# Designing a minibinder for a phenylalanyl-tRNA synthetase subunit

Our target comes from the alpha subunit of a Flavobacteriaceae phenylalanyl-tRNA synthetase: MKKDINIPEVKDVHVAVVQEEHLEYKTLDWNAYIINNSDKDLETVLIVSQGKSETKMTPPMRHTLAKLPARSYAKIEFMQEKVLELNNSFKVTFFEGNQMFDKTYVFRKNTINEKALQTIPLMQLKGVLVK

We begin with this 94-residue minibinder: MKKYKIFDKITSNLTDNVKWFSIERDIDEPDEEVAYEALLEVLEKNGFDLSDYELLGSAVIEESDDGGSYFFVLRDKKTGKRHPFFIDAEEIEQ

A model of the two together, with the target as the first chain:
């Protein structure tokens, strides 16, 4: 409950899974990105990703950035196609000044696919967003 | 009571000289406070004056019946530099 009722709601910070061509292998890859579409710098960014199903669970992966500037984005991780069959959560924590924010972004199993592609803020790529 | 290993694999952000730590606790189950106390114990044993730091924020990454993962950010009061720590707790079979 507290993220629905309380205090500072995360706005203009997104996680997207984008489709892009690998420069060397020319495969179409799915890559997760954090996107700061706000006018403030994010500091001490922590991202924890994990895939889960009723029978499987991936090891959690941890990512940190000292800073994600206003109006910028950064790659979190490559996502293998077999992982897309799981529920994929990205728990994001960051600071604006001394104020800590957190939000969990969940991509339900099998929702990361070409039928769900849309234009991703700040990037000239298409991908899947969750709110 | 169960025995838990409480450890940090990423202490380099605060100090280049603190080695990976692992300590054992006999507890019913871990929580954020147990993990934070373990972190502070290790820092103090490695010569850090805890009064120079403040906890800026914390989060529970994951908790279960047999373990947990926690995140802490300490701020150096003199420099303003922020130091993230990942602390894991895992049950040890006895």
């Amino acid at each position: 409950m507290k993220k629905d009722i309380n205090i500072p709601e995360v706005k203009d910070v997104h996680v997207a899974v984008v489709q892009e061509e690998h420069l060397e292998y020319k495969t179409l890859d799915w890559n997760a990105y954090i996107i700061n579409n706000s006018d403030k710098d994010l500091e001490t960014v922590l991202i924890v990703s994990q895939g889960k199903s009723e029978t499987k669970m991936t090891p959690p992966m941890r990512h940190t950035l000292a800073k994600l500037p206003a109006r910028s984005y950064a790659k979190i991780e490559f996502m293998q196609e077999k992982v897309l069959e799981l529920n994929n959560s990205f728990k994001v924590t960051f600071f604006e000044g001394n104020q800590m924010f957190d939000k969990t972004y969940v991509f339900r199993k099998n929702t990361i696919n070409e039928k769900a592609l849309q234009t991703i803020p700040l990037m000239q790529l298409k991908g899947v967003l969750v709110k | 009571m169960k025995k838990y290993k409480i450890f940090d694999k990423i202490t380099s952000n605060l100090t280049d000289n603190v080695k990976w730590f692992s300590i054992e606790r006999d507890i019913d189950e871990p929580d954020e406070e147990v993990a934070y106390e373990a972190l502070l114990e290790v820092l103090e044993k490695n010569g850090f004056d805890l009064s120079d730091y403040e906890l800026l924020g914390s989060a529970v990454i994951e908790e279960s019946d047999d373990g947990g993962s926690y995140f802490f950010v300490l701020r150096d009061k003199k420099t303003g530099k922020r130091h993230p720590f990942f602390i894991d707790a895992e049950e040890i079979e006895q």

Let's get to know the site. The target's strands offer hydrophobic side chains, including Leu46, Val48, Phe95 and Met100, alongside polar Thr64 and Thr93 and charged Arg62 and Asp102. Its loops contribute Glu43, Thr44, Ala66, Gly97 and Asn98, among others.

At each step we make one or more substitutions in the best design so far, which I'll call the template. Every structure and outcome here is a computed prediction, with no laboratory measurement behind it. At the outset, the binder cannot be placed on the target with any confidence.

## The binder's opening loop and first helix

Step 1 is Y4F. Judged against the template, it confers essentially no change in predicted binding. This binder loop residue loses its hydroxyl and keeps its ring, and the new Phe4 finds no lasting partner on the target. We keep Tyr4.

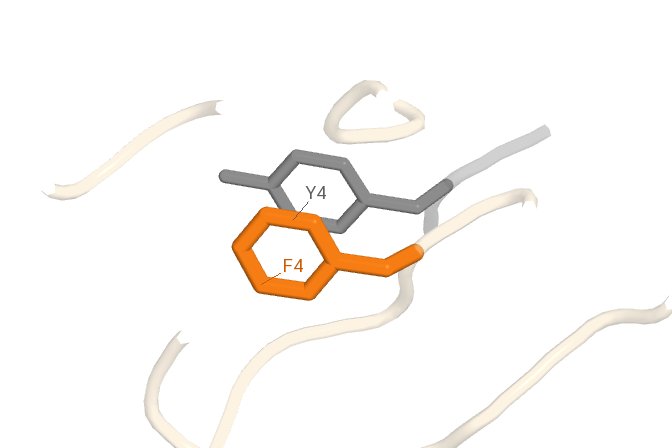
Y4F, with the old side chain in gray and the new in orange; target residues, blue in these close-ups, are too distant to appear here. In every panel, a dashed line is a polar contact in that particular model; a bond that most other predictions lack is treated as absent in the text.

Here's what E33D does in step 2: it leaves modelled affinity about where it was. The acidic side chain in the binder's first helix becomes one carbon shorter. Neither version docks convincingly, so we have no contacts to compare, and Glu33 stays.

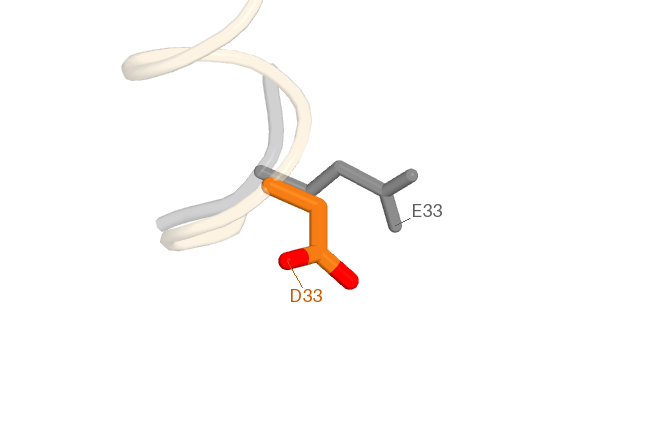
E33D, with no target residue near enough to draw.

## Around the target's Thr93, Phe95 and Val48

In step 3 we modify the binder through S58A, A59K and P84A, and its predicted affinity rises. We now have a credible complex to inspect. Lys59, on the binder's third strand, rests against the target's Thr93, hydrogen-bonds to it, and forms a salt bridge with the target's Asp102. Lysine suits such a spot, having a long carbon stem for packing and a positive tip for an acid.

The binder's Ala58 only grazes the target's Ile5 and Met100, while Ala84, on its fifth strand, brushes the target's Thr44. Lysine looks the likeliest contributor, but this step alone cannot divide the credit. All three substitutions enter the template.

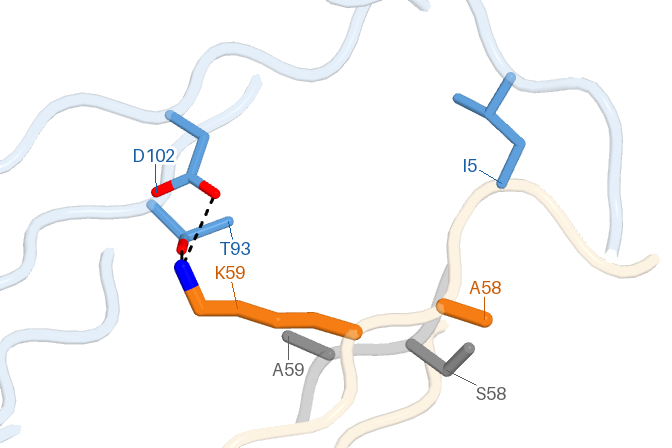
A59K and S58A beside the target's Ile5, Thr93 and Asp102.

If we introduce E33S, L56M and K59E in step 4, we see looser predicted binding. In the template, binder Glu33 lies against target Met1 and hydrogen-bonds to its backbone, and binder Leu56 sits on target Phe95 and Asn98. The variant has no reliable placement. Swapping Lys59 for an acid near the target's Asp102 plausibly turns attraction into repulsion, although the other substitutions may matter too. We keep the template.

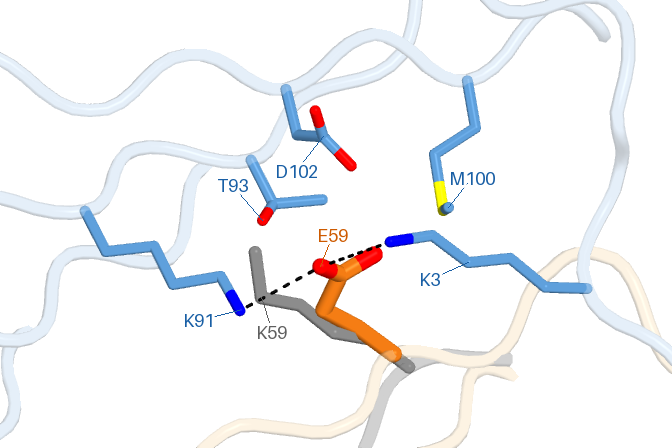
K59E among target residues including Lys91, Thr93 and Asp102.

Judged against the template, R75K in step 5 makes no real difference to expected binding. Arg75, on the binder's fourth strand, just reaches the target's Asn98, and lysine makes a hydrogen bond there. A new hydrogen bond need not bring a gain, perhaps because water satisfies these groups equally well. Arg75 stays.

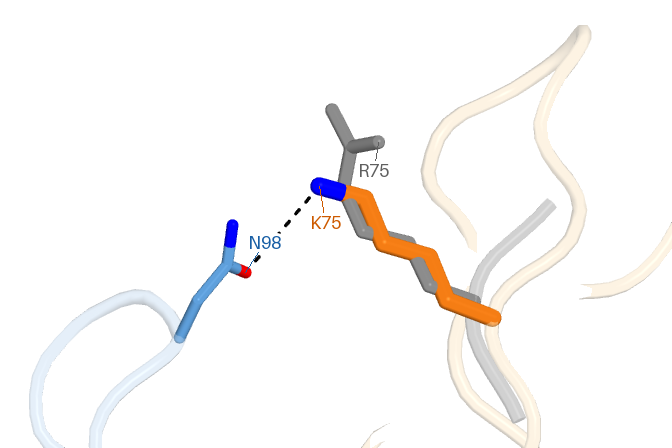
R75K next to the target's Asn98.

What does I61V do in step 6? It keeps computed affinity roughly unchanged. Both branched side chains pack from the binder's third strand against the target's Val48, so isoleucine's extra carbon seems dispensable. With nothing gained, we retain Ile61.

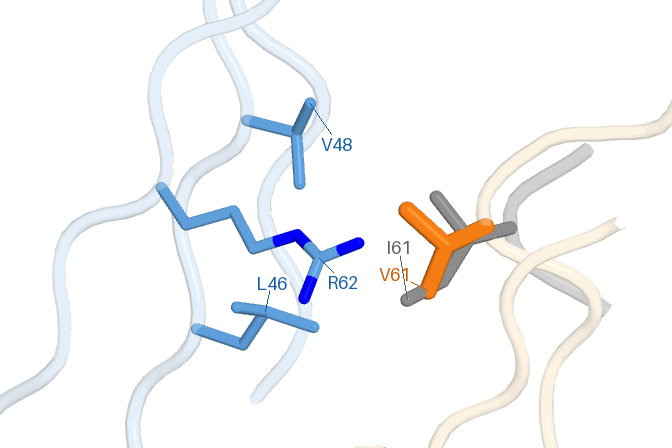
I61V with the target's Leu46, Val48 and Arg62.

Step 7 alters the binder through K9L, E32D and L56Y, and its modelled affinity falls. Beforehand, binder Lys9 has no consistent contact and binder Glu32 only skims the target's Met1 and Lys2. Afterward, the docking is uncertain. I suspect that tyrosine is too bulky for leucine's seat on the target's Phe95 and Asn98, but L56Y is not tested alone. None is kept.

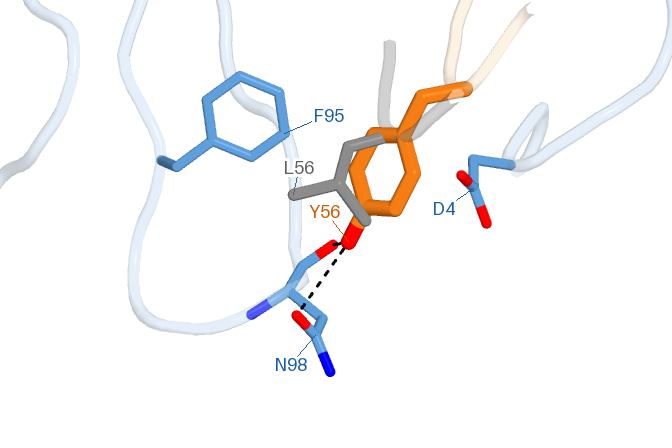
L56Y near the target's Asp4, Phe95 and Asn98.

If we introduce K59A by itself in step 8, the prediction is looser binding. Alanine gives up the hydrogen bond and packing at the target's Thr93 and the salt bridge to its Asp102, leaving a faint touch on its Met100. Because the binder's Ala58 and Ala84 remain, this comparison isolates the lysine and shows that it contributes. We keep Lys59.

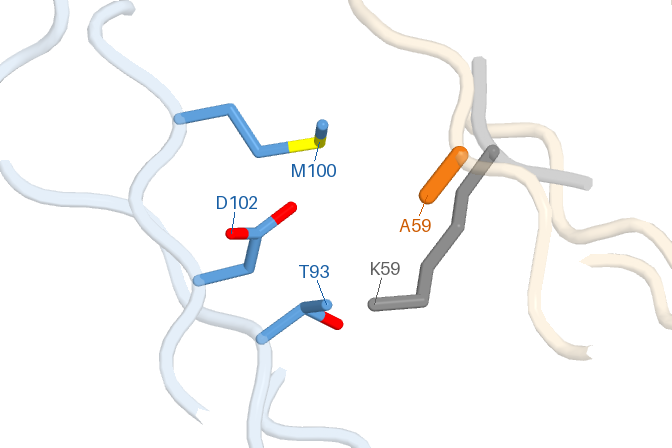
K59A with the target's Thr93, Met100 and Asp102.

## Across the target's sheet, from Met100 to Leu46

Step 9 combines G57L, A58K and A84L. Judged against the template, they confer greatly diminished predicted binding. Binder Gly57 lies in glancing contact with the target's Ile5, Phe95 and Met100, and the two alanines also touch the target lightly. With larger residues at all three positions, no trustworthy complex emerges. Light contact may therefore mark a close approach with little room to fill. The template stands.

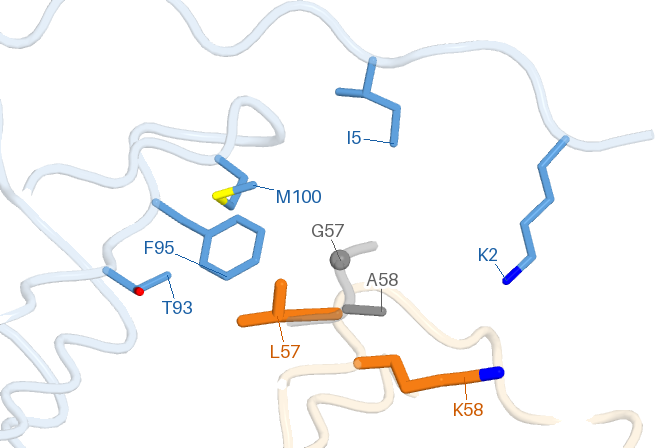
G57L and A58K with target residues including Ile5, Phe95 and Met100.

Here's what N13L, G57I and K59A do in step 10: they lower expected affinity sharply. Asn13, on the binder's first strand, has no regular contact to lose, and the variant cannot be placed reliably. We already know that removing the binder's Lys59 is costly. The larger drop here suggests a further penalty, possibly from crowding at its position 57. We discard all three.

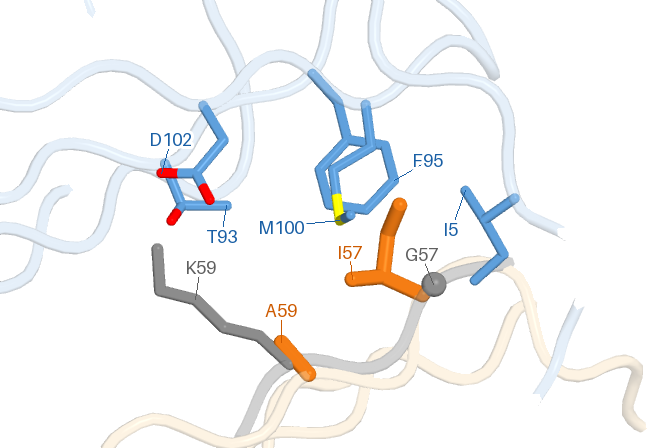
K59A and G57I, with the variant laid onto the template's pose, near target residues including Thr93, Phe95 and Asp102.

In step 11 the binder changes through E33R, G57I and F71E, and its computed affinity falls. Binder Arg33 loses glutamate's hold on the target's Met1. Binder Ile57 does pack against the target's Phe95 and Met100, but the whole binder shifts. Its Arg82 now leans on target Thr44 and Phe95, and its Ala84 on target Leu46, while its Leu56 leaves target Asn98 and its Val73 leaves target Phe95.

On the binder's fourth strand, Glu71 meets the target's Leu46 as phenylalanine did, though a carboxylate is probably a poorer partner for leucine. Fresh contacts can thus accompany a weaker prediction, and we keep the template.

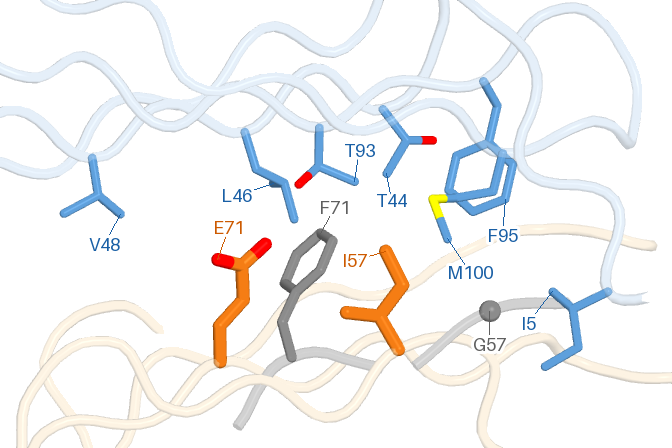
G57I and F71E with target residues including Leu46, Phe95 and Met100.

If we introduce F86L in step 12, we see more or less steady predicted binding. Phe86, on the binder's fifth strand, spans the target's Leu46, Arg62 and Thr64. The smaller leucine reaches only Arg62 of these, while binder Phe71 gains packing on target Thr93, which may compensate. Phe86 stays.

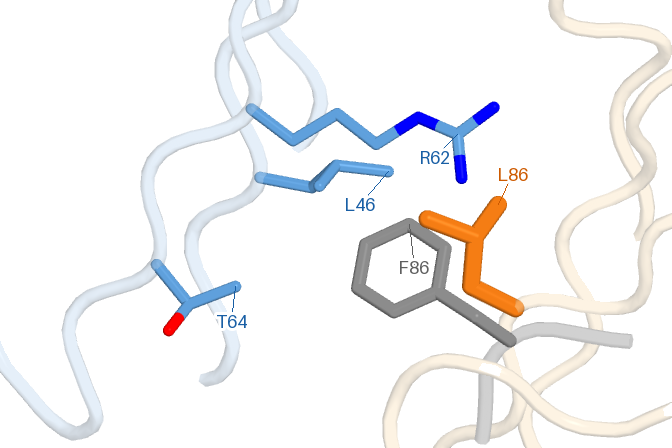
F86L facing the target's Leu46, Arg62 and Thr64.

Compared with the template, T11V, E24L and K59P in step 13 confer diminished modelled binding. The binder's Thr11 and Glu24 have no stable target contacts, and the variant's position is unresolved. Proline cannot reproduce lysine's bonds to the target's Thr93 and Asp102, and it lacks the backbone hydrogen used in strand pairing. That makes K59P the likeliest cause. Nothing carries forward.

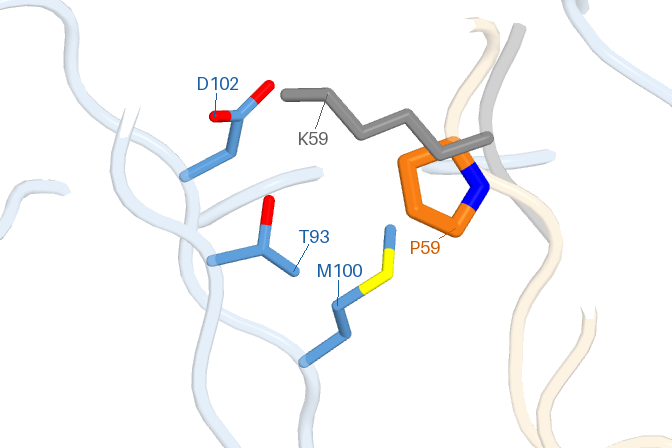
K59P beside the target's Thr93, Met100 and Asp102.

Here's what G57I, R82K and F86L do in step 14: they lower predicted affinity a great deal. In the template, Arg82 on the binder's fifth strand makes a salt bridge to target Glu43 and hydrogen bonds to target Asn98 and the backbone of target Gly97. The variant has no dependable docking. Lysine preserves the charge but lacks arginine's broad, forked tip, so it may not sustain that network. With Ile57 also present in the binder, we cannot assign the blame. The template stays.

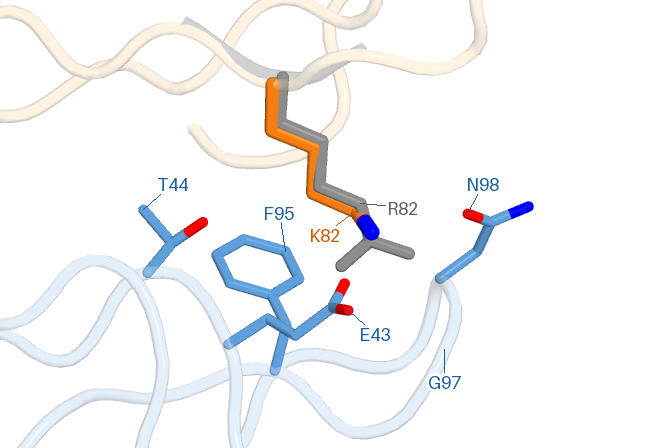
R82K, with the variant laid onto the template's pose, near target residues including Glu43, Gly97 and Asn98.

Step 15 modifies the binder through L55F, G57S and R75E, and its expected affinity falls steeply. The original residues all touch lightly, with binder Leu55 near target Lys3 and binder Arg75 near target Asn98, and the variant finds no convincing placement. Such slight contacts hardly explain the loss, although the binder's Gly57 is again among the residues replaced. We keep none of these.

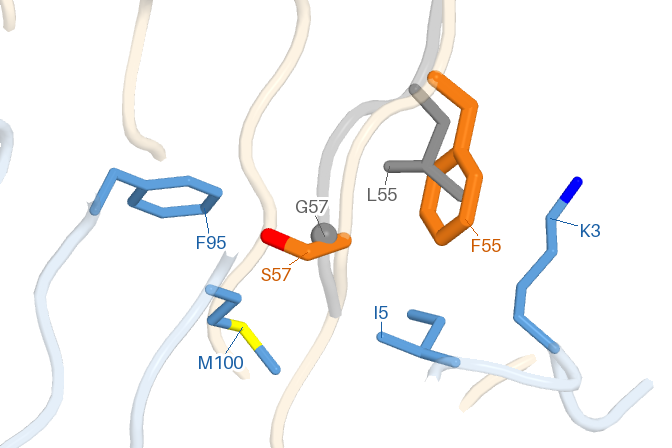
G57S and L55F, with the variant laid onto the template's pose, beside the target's Lys3, Ile5, Phe95 and Met100.

If we introduce I6K, F71L and F86L in step 16, we get looser computed binding. The binder's Ile6 has no persistent contact, whereas both phenylalanines lie against the target's Leu46. The new complex is too uncertain to read. F86L alone is tolerated, so perhaps removing both rings leaves that leucine poorly covered, though I6K or F71L could be costly by itself. The template is unchanged.

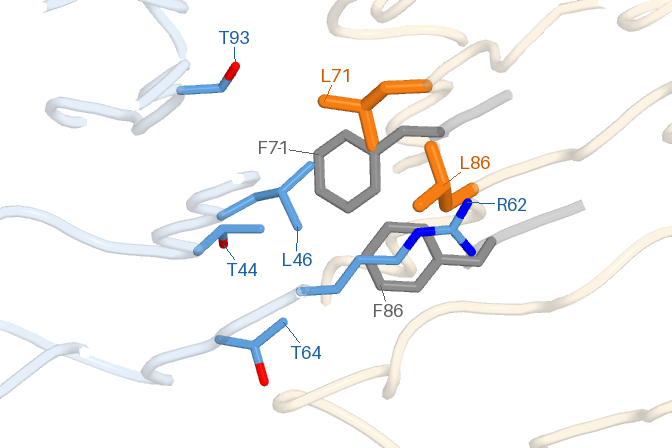
F86L and F71L with target residues including Leu46, Arg62 and Thr64.

Step 17 is G57Y alone. Judged against the template, it confers much weaker predicted binding. Glycine's close approach to the target's Ile5, Phe95 and Met100 gives way to a binder with no assured placement. Here the loss belongs to one substitution, and the natural inference is that the ring does not fit. Gly57 stays.

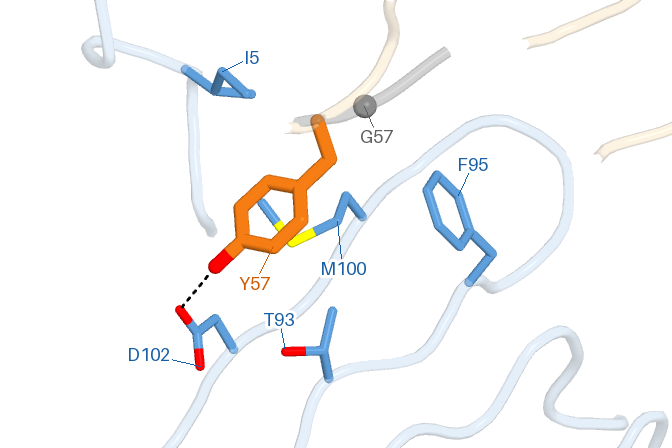
G57Y among target residues including Ile5, Phe95 and Met100.

## The rim of the interface and beyond

Here's what I6P does in step 18: it raises modelled affinity. Neither residue at this binder loop position keeps contact with the target, so the contacts do not explain the gain. Proline restricts the backbone and might steady the loop, but that is conjecture. Pro6 joins the template.

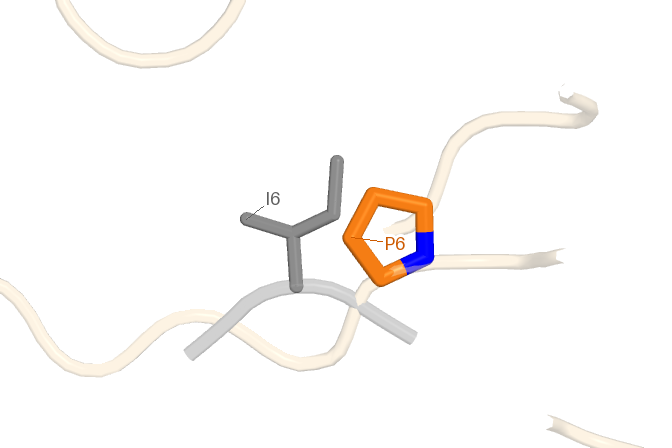
I6P, with no target residue within drawing distance.

In step 19 we modify the binder through L14D, T15E and E32L, and its predicted affinity rises substantially. None of the old residues holds a target contact in this template, nor do the new Asp14 and Leu32. Glu15, on the binder's first strand, now rests on the target's Ala66, presumably through its carbon stem.

Unchanged residues on the binder's second strand join in: Val18 meets target Ala66, and Trp20 lies against target Thr44 and Thr64. The substitutions may help this side of the sheet settle onto the target, though we cannot say which is responsible. All three are kept.

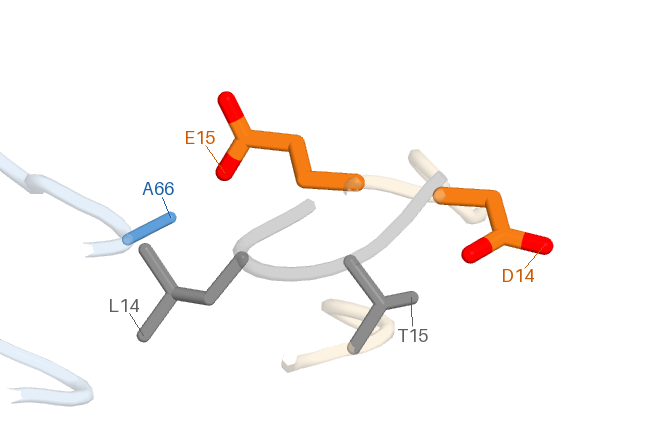
L14D and T15E near the target's Ala66, with the old binder laid onto the new pose.

## The whole interface

That gives us our best design, carrying I6P, L14D, T15E, E32L, S58A, A59K and P84A. It has a confidently modelled interface and is predicted to bind far better than the starting design.

Here is its sequence: MKKYKPFDKITSNDEDNVKWFSIERDIDEPDLEVAYEALLEVLEKNGFDLSDYELLGAKVIEESDDGGSYFFVLRDKKTGKRHAFFIDAEEIEQ

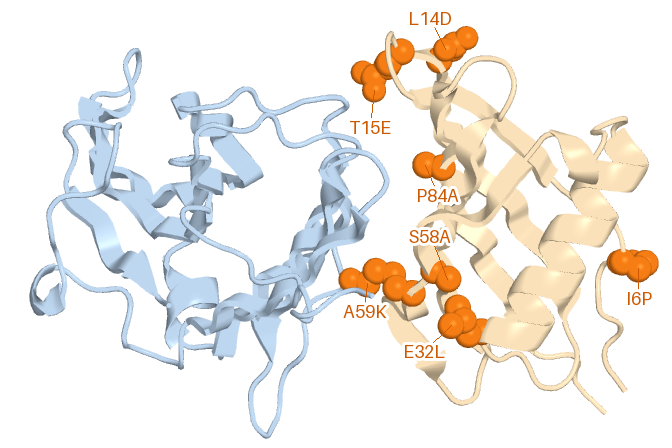
The whole final complex, with the target pale blue, the binder pale orange, and side chains that differ from the start as orange spheres.

So what does this target want? The predictions favor a sheet that presents hydrophobic side chains to the target's own. The binder's Leu56 and Val73 cover target Phe95, its Ile61 meets target Val48, and its Phe71 and Phe86 cover target Leu46. Valine at binder position 61 or leucine at 86 does about as well when introduced alone.

Around that patch, they favor complementary polar groups. The best-supported choice is binder Lys59, which reaches target Thr93 and Asp102. In the final model, binder Arg82 pairs with target Glu43 and hydrogen-bonds to the target's Thr44 and Gly97 backbone, while target Arg62 takes a hydrogen bond from binder Ser69 and a salt bridge from binder Asp88. At the rim, the binder's Glu15, Asn17 and Val18 gather on target Ala66, and its Trp20 covers target Thr44 and Thr64. Apart from the lysine, none of these is tested individually.

Finally, the predictions favor proline at binder position 6, away from any steady contact, and glycine at 57. Every variant replacing that glycine fares worse, although only tyrosine is tried alone. They argue against adding bulk there or giving up the binder's Lys59 and, more tentatively, against putting a charge on the hydrophobic patch or removing both of the binder's phenylalanines from it.